Mutations in a minibinder against a DUF309 protein

The starting design was a 77-residue helical minibinder modelled against the DUF309 domain-containing protein of Halalkalibacterium halodurans. Its third helix lay across a largely helical face of the target, with further contacts from its second helix and the preceding loop. All structures and outcomes here were computed, and no affinity was measured.

Target: MYDEAFHEYLVYFHGFRDYFECHEVLEERWKQDPPGRRKPHWVALIQIAVGLYHERRGNEDGARKMYKNALRLISIEHAPLQELGLDPEKLSALVQNHLDLLGKRPFFDMNLPLAPDVLQYAQAKCREWGGVWGIDSDLTNIQLIEKHSTRDRSQVISERQRQLTLRDEQRKENETRG

Starting binder: MGLIERILDEVERIFEKRGYAYVSPEDVFPFLAKFADNPEVADVIDELYEMLMEYMIGLTDEDIREKIDELRRRARR

Predicted complex (target, then binder):
Amino acid sequence: MYDEAFHEYLVYFHGFRDYFECHEVLEERWKQDPPGRRKPHWVALIQIAVGLYHERRGNEDGARKMYKNALRLISIEHAPLQELGLDPEKLSALVQNHLDLLGKRPFFDMNLPLAPDVLQYAQAKCREWGGVWGIDSDLTNIQLIEKHSTRDRSQVISERQRQLTLRDEQRKENETRG
Amino acid sequence: MGLIERILDEVERIFEKRGYAYVSPEDVFPFLAKFADNPEVADVIDELYEMLMEYMIGLTDEDIREKIDELRRRARR
């Protein structure tokens, strides 16, 4: 099943190692559903990226918490993860490996276990966006590593208002013959 | 005491009981889900879900306290 936000997540995740943007993209997708109908498999994928983000920046406690929670959600969300083109058993094994090695090895990136057609399409989108699929994190890039701390509260407020404006414009476009 | 204030009190209680650094969205989501079909509190529930998602990546404990206080002030008008 094709989902645009999931493919953007895949490009940020593998092509740019921008785990902060992985969180942003899937949070926006996740909140398109009403609060009581939001899908836990999006939270699992977000937590994998956020876990890597925290591990890479040296927050072991945050990483451990995210990996444990992601593993719990993966264990009960096999069907929707498979529908996206992920292998849930391999995904669990990868996250468990990062959890087991946390604090015992230098940081290393993860590559998600994707079905061949999903992988091929995501790699093409990655090339279109100028990314290099499978690139290693640049651990000297502080703006990427500490991206959450380079945004102030004014930027968060402005981004929320921008998102609300975009939703209004999309609704109007659909009403006038989208 | 209004429903919104009771919701905010319970969220704050979860944070205080577990210690802020140890709260994850899954500690709070089951409680929030109880209000899924209540339009009276829908905006507050949505903001709390978003707050929890941002807490995972970088909001501080003080940001959480400030957000809860902001929502209380809005509920009191």

Along the third helix, binder M53, M56 and I57 met a mostly hydrophobic surface that included target F20, W30, I46, V50 and M66, while binder D46 and E50 paired with target R38 and K31. The loop's backbone hydrogen-bonded to target K65.

Round 1 combined E50D and E66L. Binder E50 had packed against target K31 and formed a salt bridge with it, while E66 had no stable contact. The modelled interface was essentially unchanged, and neither mutation was kept. D50 held the salt bridge, though close to the like-charged target E27, and L66 made no lasting contact. A shorter acid apparently sufficed.

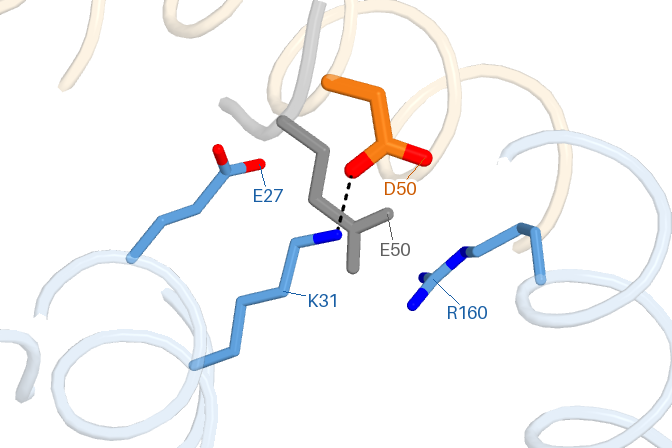
Binder E50D near target E27, K31 and R160, with the old side chain gray, the new one orange and target residues blue. Throughout, dashed lines are the polar contacts of just the one model drawn; the discussion ignores those that don't recur across predictions.

Round 2 introduced E26F and A36S. Binder E26 had hydrogen-bonded to target Q47, and A36 had grazed target G36. The variant was predicted to bind more weakly. It had no reliable placement on the target. Phenylalanine cannot make the glutamate's hydrogen bond, a possible cause, but the mutations were not separated.

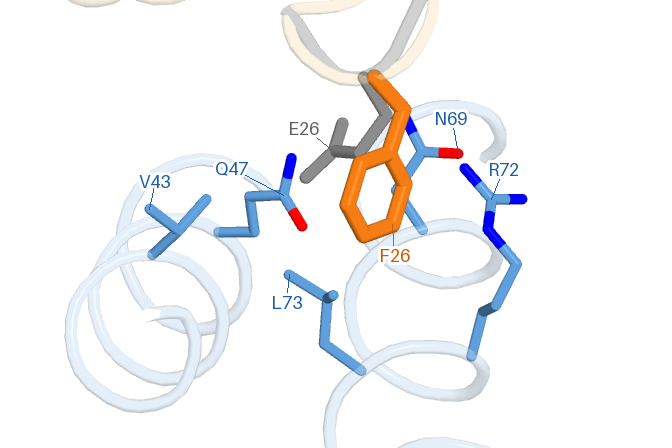
Binder E26F overlaid on the earlier pose, near target Q47, N69, R72 and L73.

Round 3 paired V23I with D37Y. Binder V23 had bonded to target K65 through its backbone, and D37 had no persistent partner. The modelled interface deteriorated sharply. No dependable pose emerged, and the earlier contacts do not explain why, since isoleucine offers the same backbone as valine.

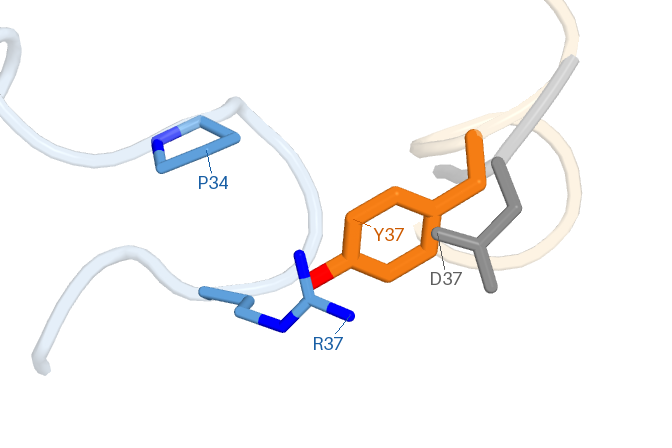
Binder D37Y overlaid on the earlier pose, beside target P34 and R37.

Round 4 tested M53N alone. Binder M53 had packed against target E27, W30 and I46, with a backbone hydrogen bond to H23. Predicted binding was much weaker. The binder could not be placed with confidence, probably because a short, polar asparagine cannot fill this largely nonpolar site.

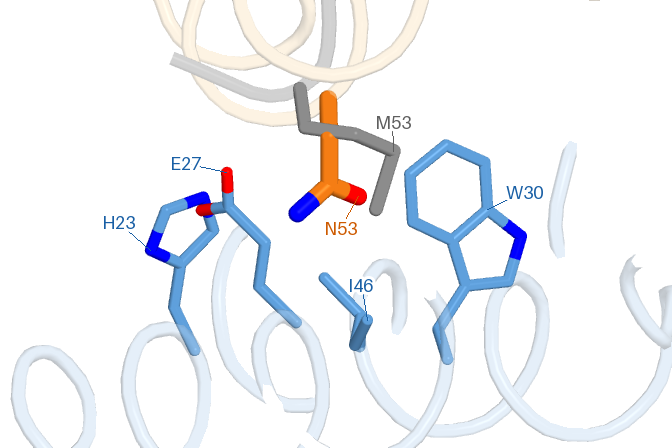
Binder M53N overlaid on the earlier pose, among target H23, E27, W30 and I46.

Round 5 made A42L and D46E in the third helix. Binder A42 had no stable contact, and D46 had formed a salt bridge with target R38. The modelled interface improved, and this variant became the running best. Both new side chains packed on target P35, and E46 retained the bridge. Elsewhere, binder E26 paired with target R72, while M56 left target Q47. Longer side chains may have covered the proline better, though neither can be credited alone.

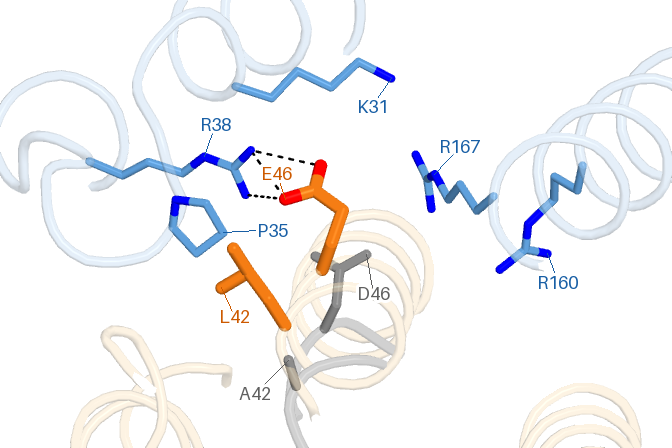
Binder D46E and A42L near target K31, P35 and R38.

Round 6 applied E46M and M53R to that design. Binder E46 had engaged target P35 and R38, and M53 had rested against target W30 and its neighbours. The pair was expected to hurt badly. No trustworthy pose was found. Removing a salt bridge and placing a charge in a nonpolar site were both plausible causes.

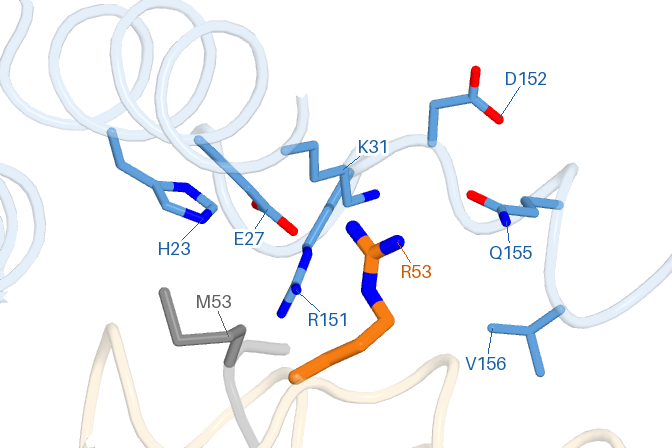
Binder M53R, with target residues including H23, E27 and K31.

Round 7 changed the fourth helix with E70D and R74K, where neither original residue had touched the target consistently. Predicted binding stayed level, so the running best stood. The replacements kept the same charges and also lacked steady contacts, which likely explains the result, although binder M56 regained target Q47.

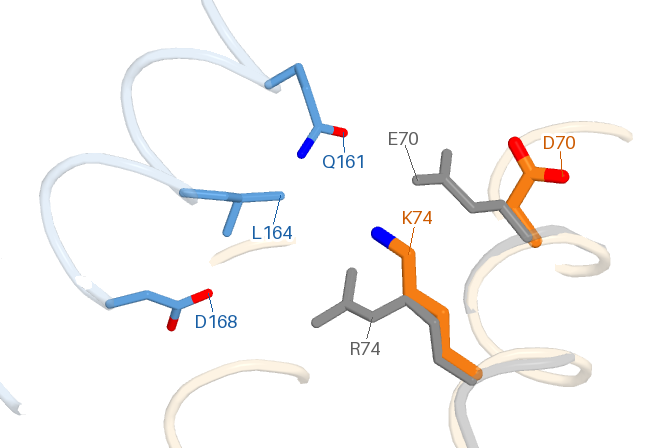
Binder R74K and E70D, with target Q161, L164 and D168.

Round 8 tested Y49E, replacing a binder tyrosine that had packed on target W30 and P35. The variant was predicted to bind much more tightly and became the running best. E49 preserved both contacts, adding a salt bridge to target R38 and a hydrogen bond to the backbone of target G36. The pose shifted, bringing binder D37 into a salt bridge with target R37, while the E26 and E50 bridges to target R72 and K31 were lost, as was L42's contact with target P35. Glutamate probably suited the site because its methylene groups could pack while its carboxylate reached the arginine.

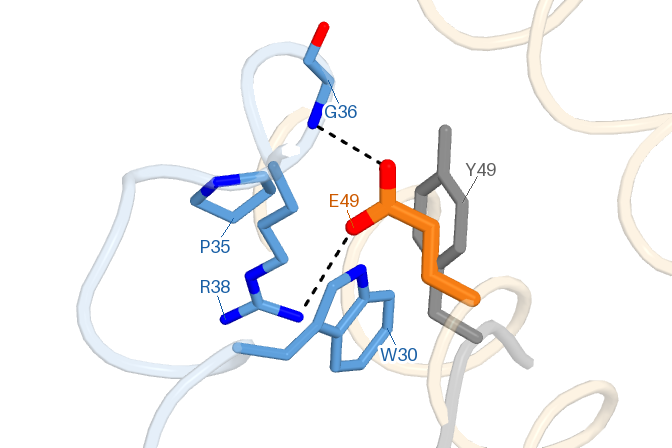
Binder Y49E among target W30, P35, G36 and R38.

Round 9 combined E49L and E50Q. Both binder glutamates had formed salt bridges with target R38, and E50 had also packed on target K31. A large deterioration of the modelled interface followed. The pose became uncertain, consistent with a need for negative charge beside these basic residues, though each mutation's share was unknown.

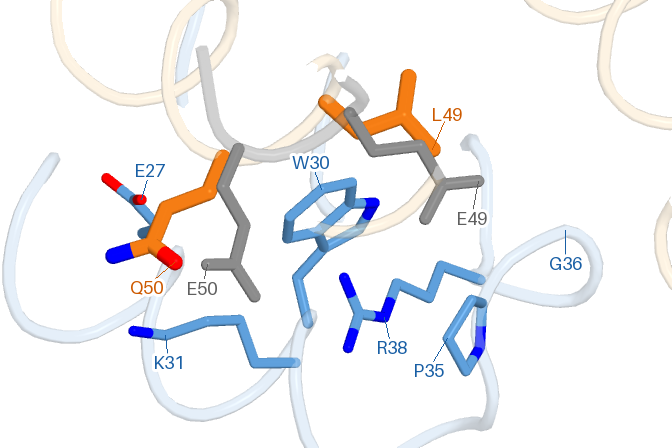
Binder E50Q and E49L overlaid on the earlier pose, near target W30, K31, P35 and R38.

Round 10 tested M56Y. Binder M56 had packed on target Q47 and M66, with a backbone hydrogen bond to H54. This variant was predicted to bind far more weakly. Y56 kept the packing but lost the hydrogen bond, and as the pose moved, the binder loop lost bonds to target K65 and N69. The rigid ring may have displaced the binder where flexible methionine had fitted.

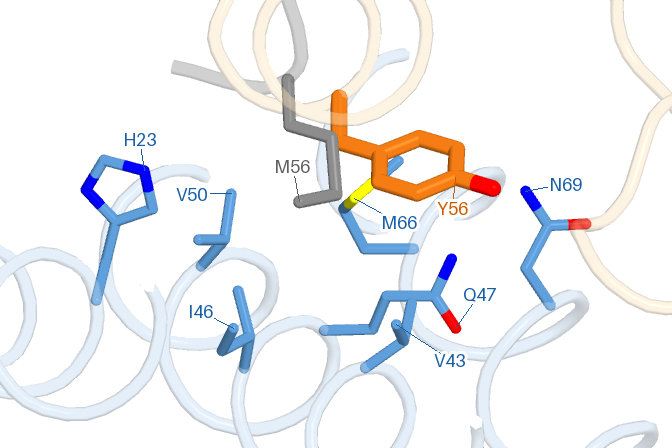
Binder M56Y near target I46, Q47, V50 and M66.

Round 11 introduced E26Q and M53F. In the running best, binder E26 had packed on target L73, and M53 on target E27, W30 and V43. The pair was expected to help and was carried forward. Q26 touched target P40 as well as L73, while F53 packed on target E27, W30 and I46 and kept the backbone bond to H23. In the shifted pose, the backbones of binder Y20 and Y22 bonded to target K65 and N69, replacing bonds from A21 and S24. The ring may have filled the site beside the tryptophan better, but a neutral glutamine next to nonpolar residues could also have contributed.

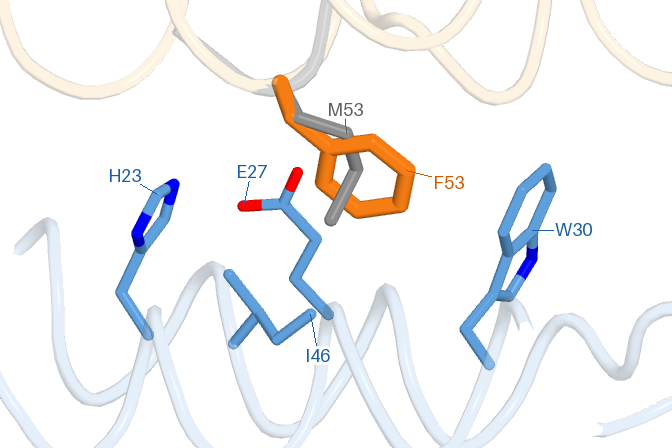
Binder M53F among target H23, E27, W30 and I46, with the old binder overlaid on the new pose.

Round 12 tested D43Y, at a third-helix position that had no stable target contact. The modelled interface deteriorated. Y43 found no partner either, and binder Y22 lost its bond to target N69. The local contacts offered no explanation.

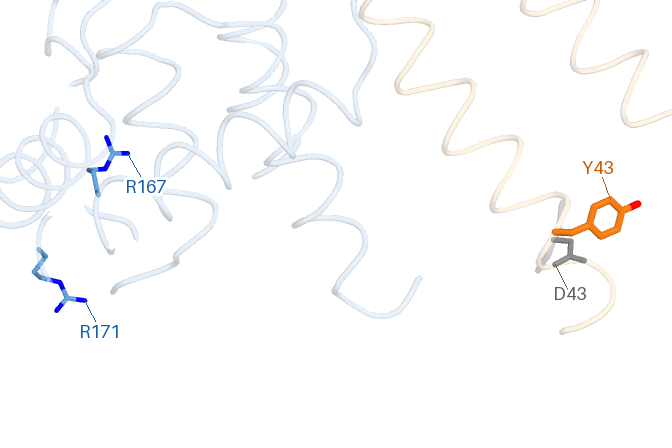
Binder D43Y, with target R167 and R171.

Round 13 paired F53R with Y55W. Binder F53 had occupied the site beside target W30, and Y55 had hydrogen-bonded to target K65. Predicted binding weakened severely. No credible pose was obtained. As in round 6, arginine may have been ill-suited to the nonpolar site, but losing the tyrosine hydroxyl could also have mattered.

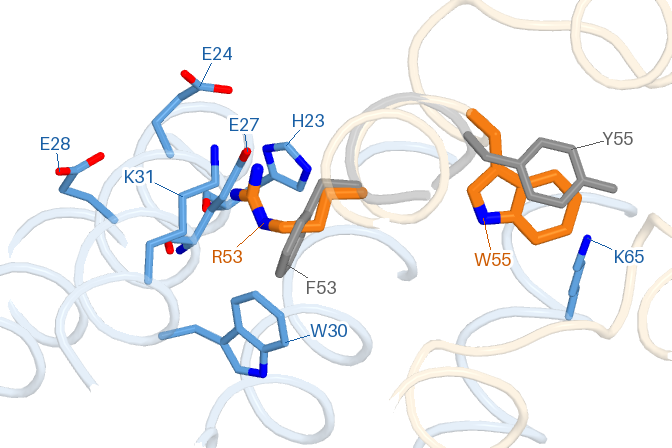
Binder F53R and Y55W overlaid on the earlier pose, near target H23, E27, W30 and K65.

Round 14 tested E50V. Binder E50 had formed a salt bridge with target K31 while lying near the acidic target E27. The mutation was expected to hurt. V50 only brushed K31, and binder Y22, F53 and Y55 lost hydrogen bonds to the target. The salt bridge apparently outweighed any repulsion from E27.

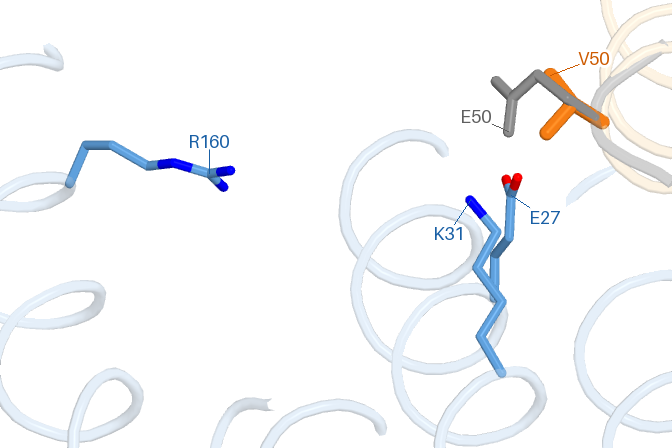
Binder E50V near target E27, K31 and R160.

Round 15 combined E50K and F53M, replacing the binder's partner for target K31 and the ring that had packed on target E27, W30 and I46. The modelled interface again deteriorated. K50 lay against the like-charged K31, M53 packed on target W30 and V43, and the pose shifted, rearranging the loop's hydrogen bonds. Charge repulsion and loss of the ring may both have played a part.

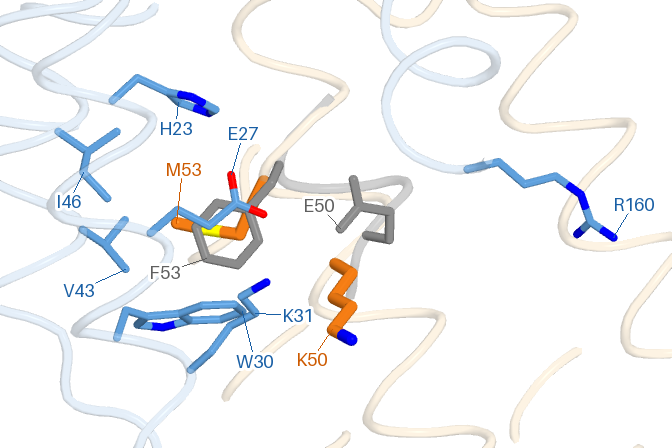
Binder F53M and E50K near target E27, W30, K31, V43 and I46.

Round 16 made E49D and F53L. Binder E49 had packed on target W30 and paired with R38, and F53 had reached target I46. The variant was predicted to bind much more weakly. D49 kept both contacts, but L53 no longer reached I46, and binder Y20 and Y22 lost their backbone bonds as the pose moved. The smaller side chains may have fitted less well, though neither was tested alone.

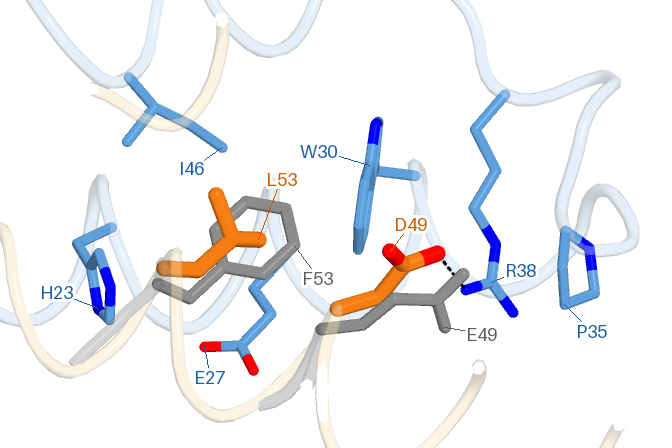
Binder F53L and E49D near target W30, R38 and I46.

Round 17 tested F29Q in the second helix, where binder F29 had packed on target W30 and V43. The modelled interface deteriorated greatly. Q29 only skimmed target W30, G36 and R38, and the displaced binder lost its backbone bonds to target K65 and N69. The aromatic ring had probably supplied hydrophobic packing that held the binder in position.

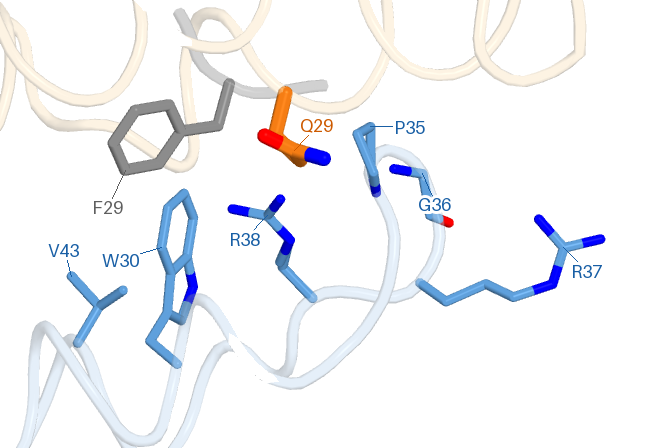
Binder F29Q near target W30, G36, R38 and V43.

The best design overall came from round 11 and carried E26Q, A42L, D46E, Y49E and M53F. It had a confidently modelled interface and was predicted to bind much more tightly than the starting design.

Final binder: MGLIERILDEVERIFEKRGYAYVSPQDVFPFLAKFADNPEVLDVIEELEEMLFEYMIGLTDEDIREKIDELRRRARR

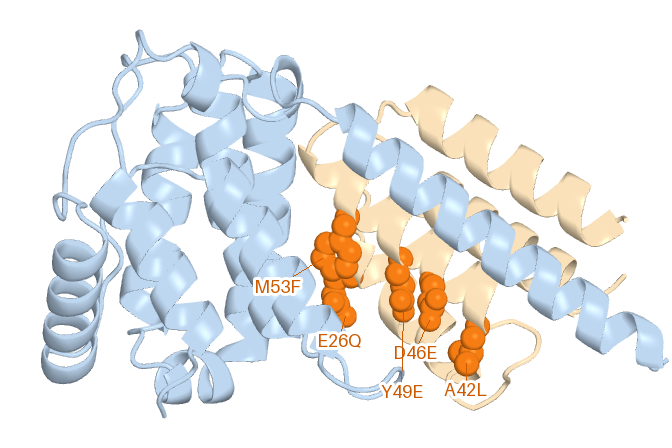
The final complex, with the target pale blue, the binder pale orange and side chains that differ from the start as orange spheres.

For this target, the predictions favor a hydrophobic centre flanked by acids. Phenylalanines at binder positions 29 and 53 packed around target W30, with methionine also workable at 53. A flexible methionine suited position 56, and I57, which was never varied, packed on target F20, H23, V50 and Y53. The clearest gain came from glutamate at binder position 49, facing target R38, while position 50 favored an acid facing target K31. The binder loop's backbone bonds to target K65 and N69 appeared worth preserving, and glutamine was compatible with position 26. The predictions argue against polar or charged side chains at binder position 53, glutamine at 29, tyrosine at 56 and removal of the negative charge at 49 or 50.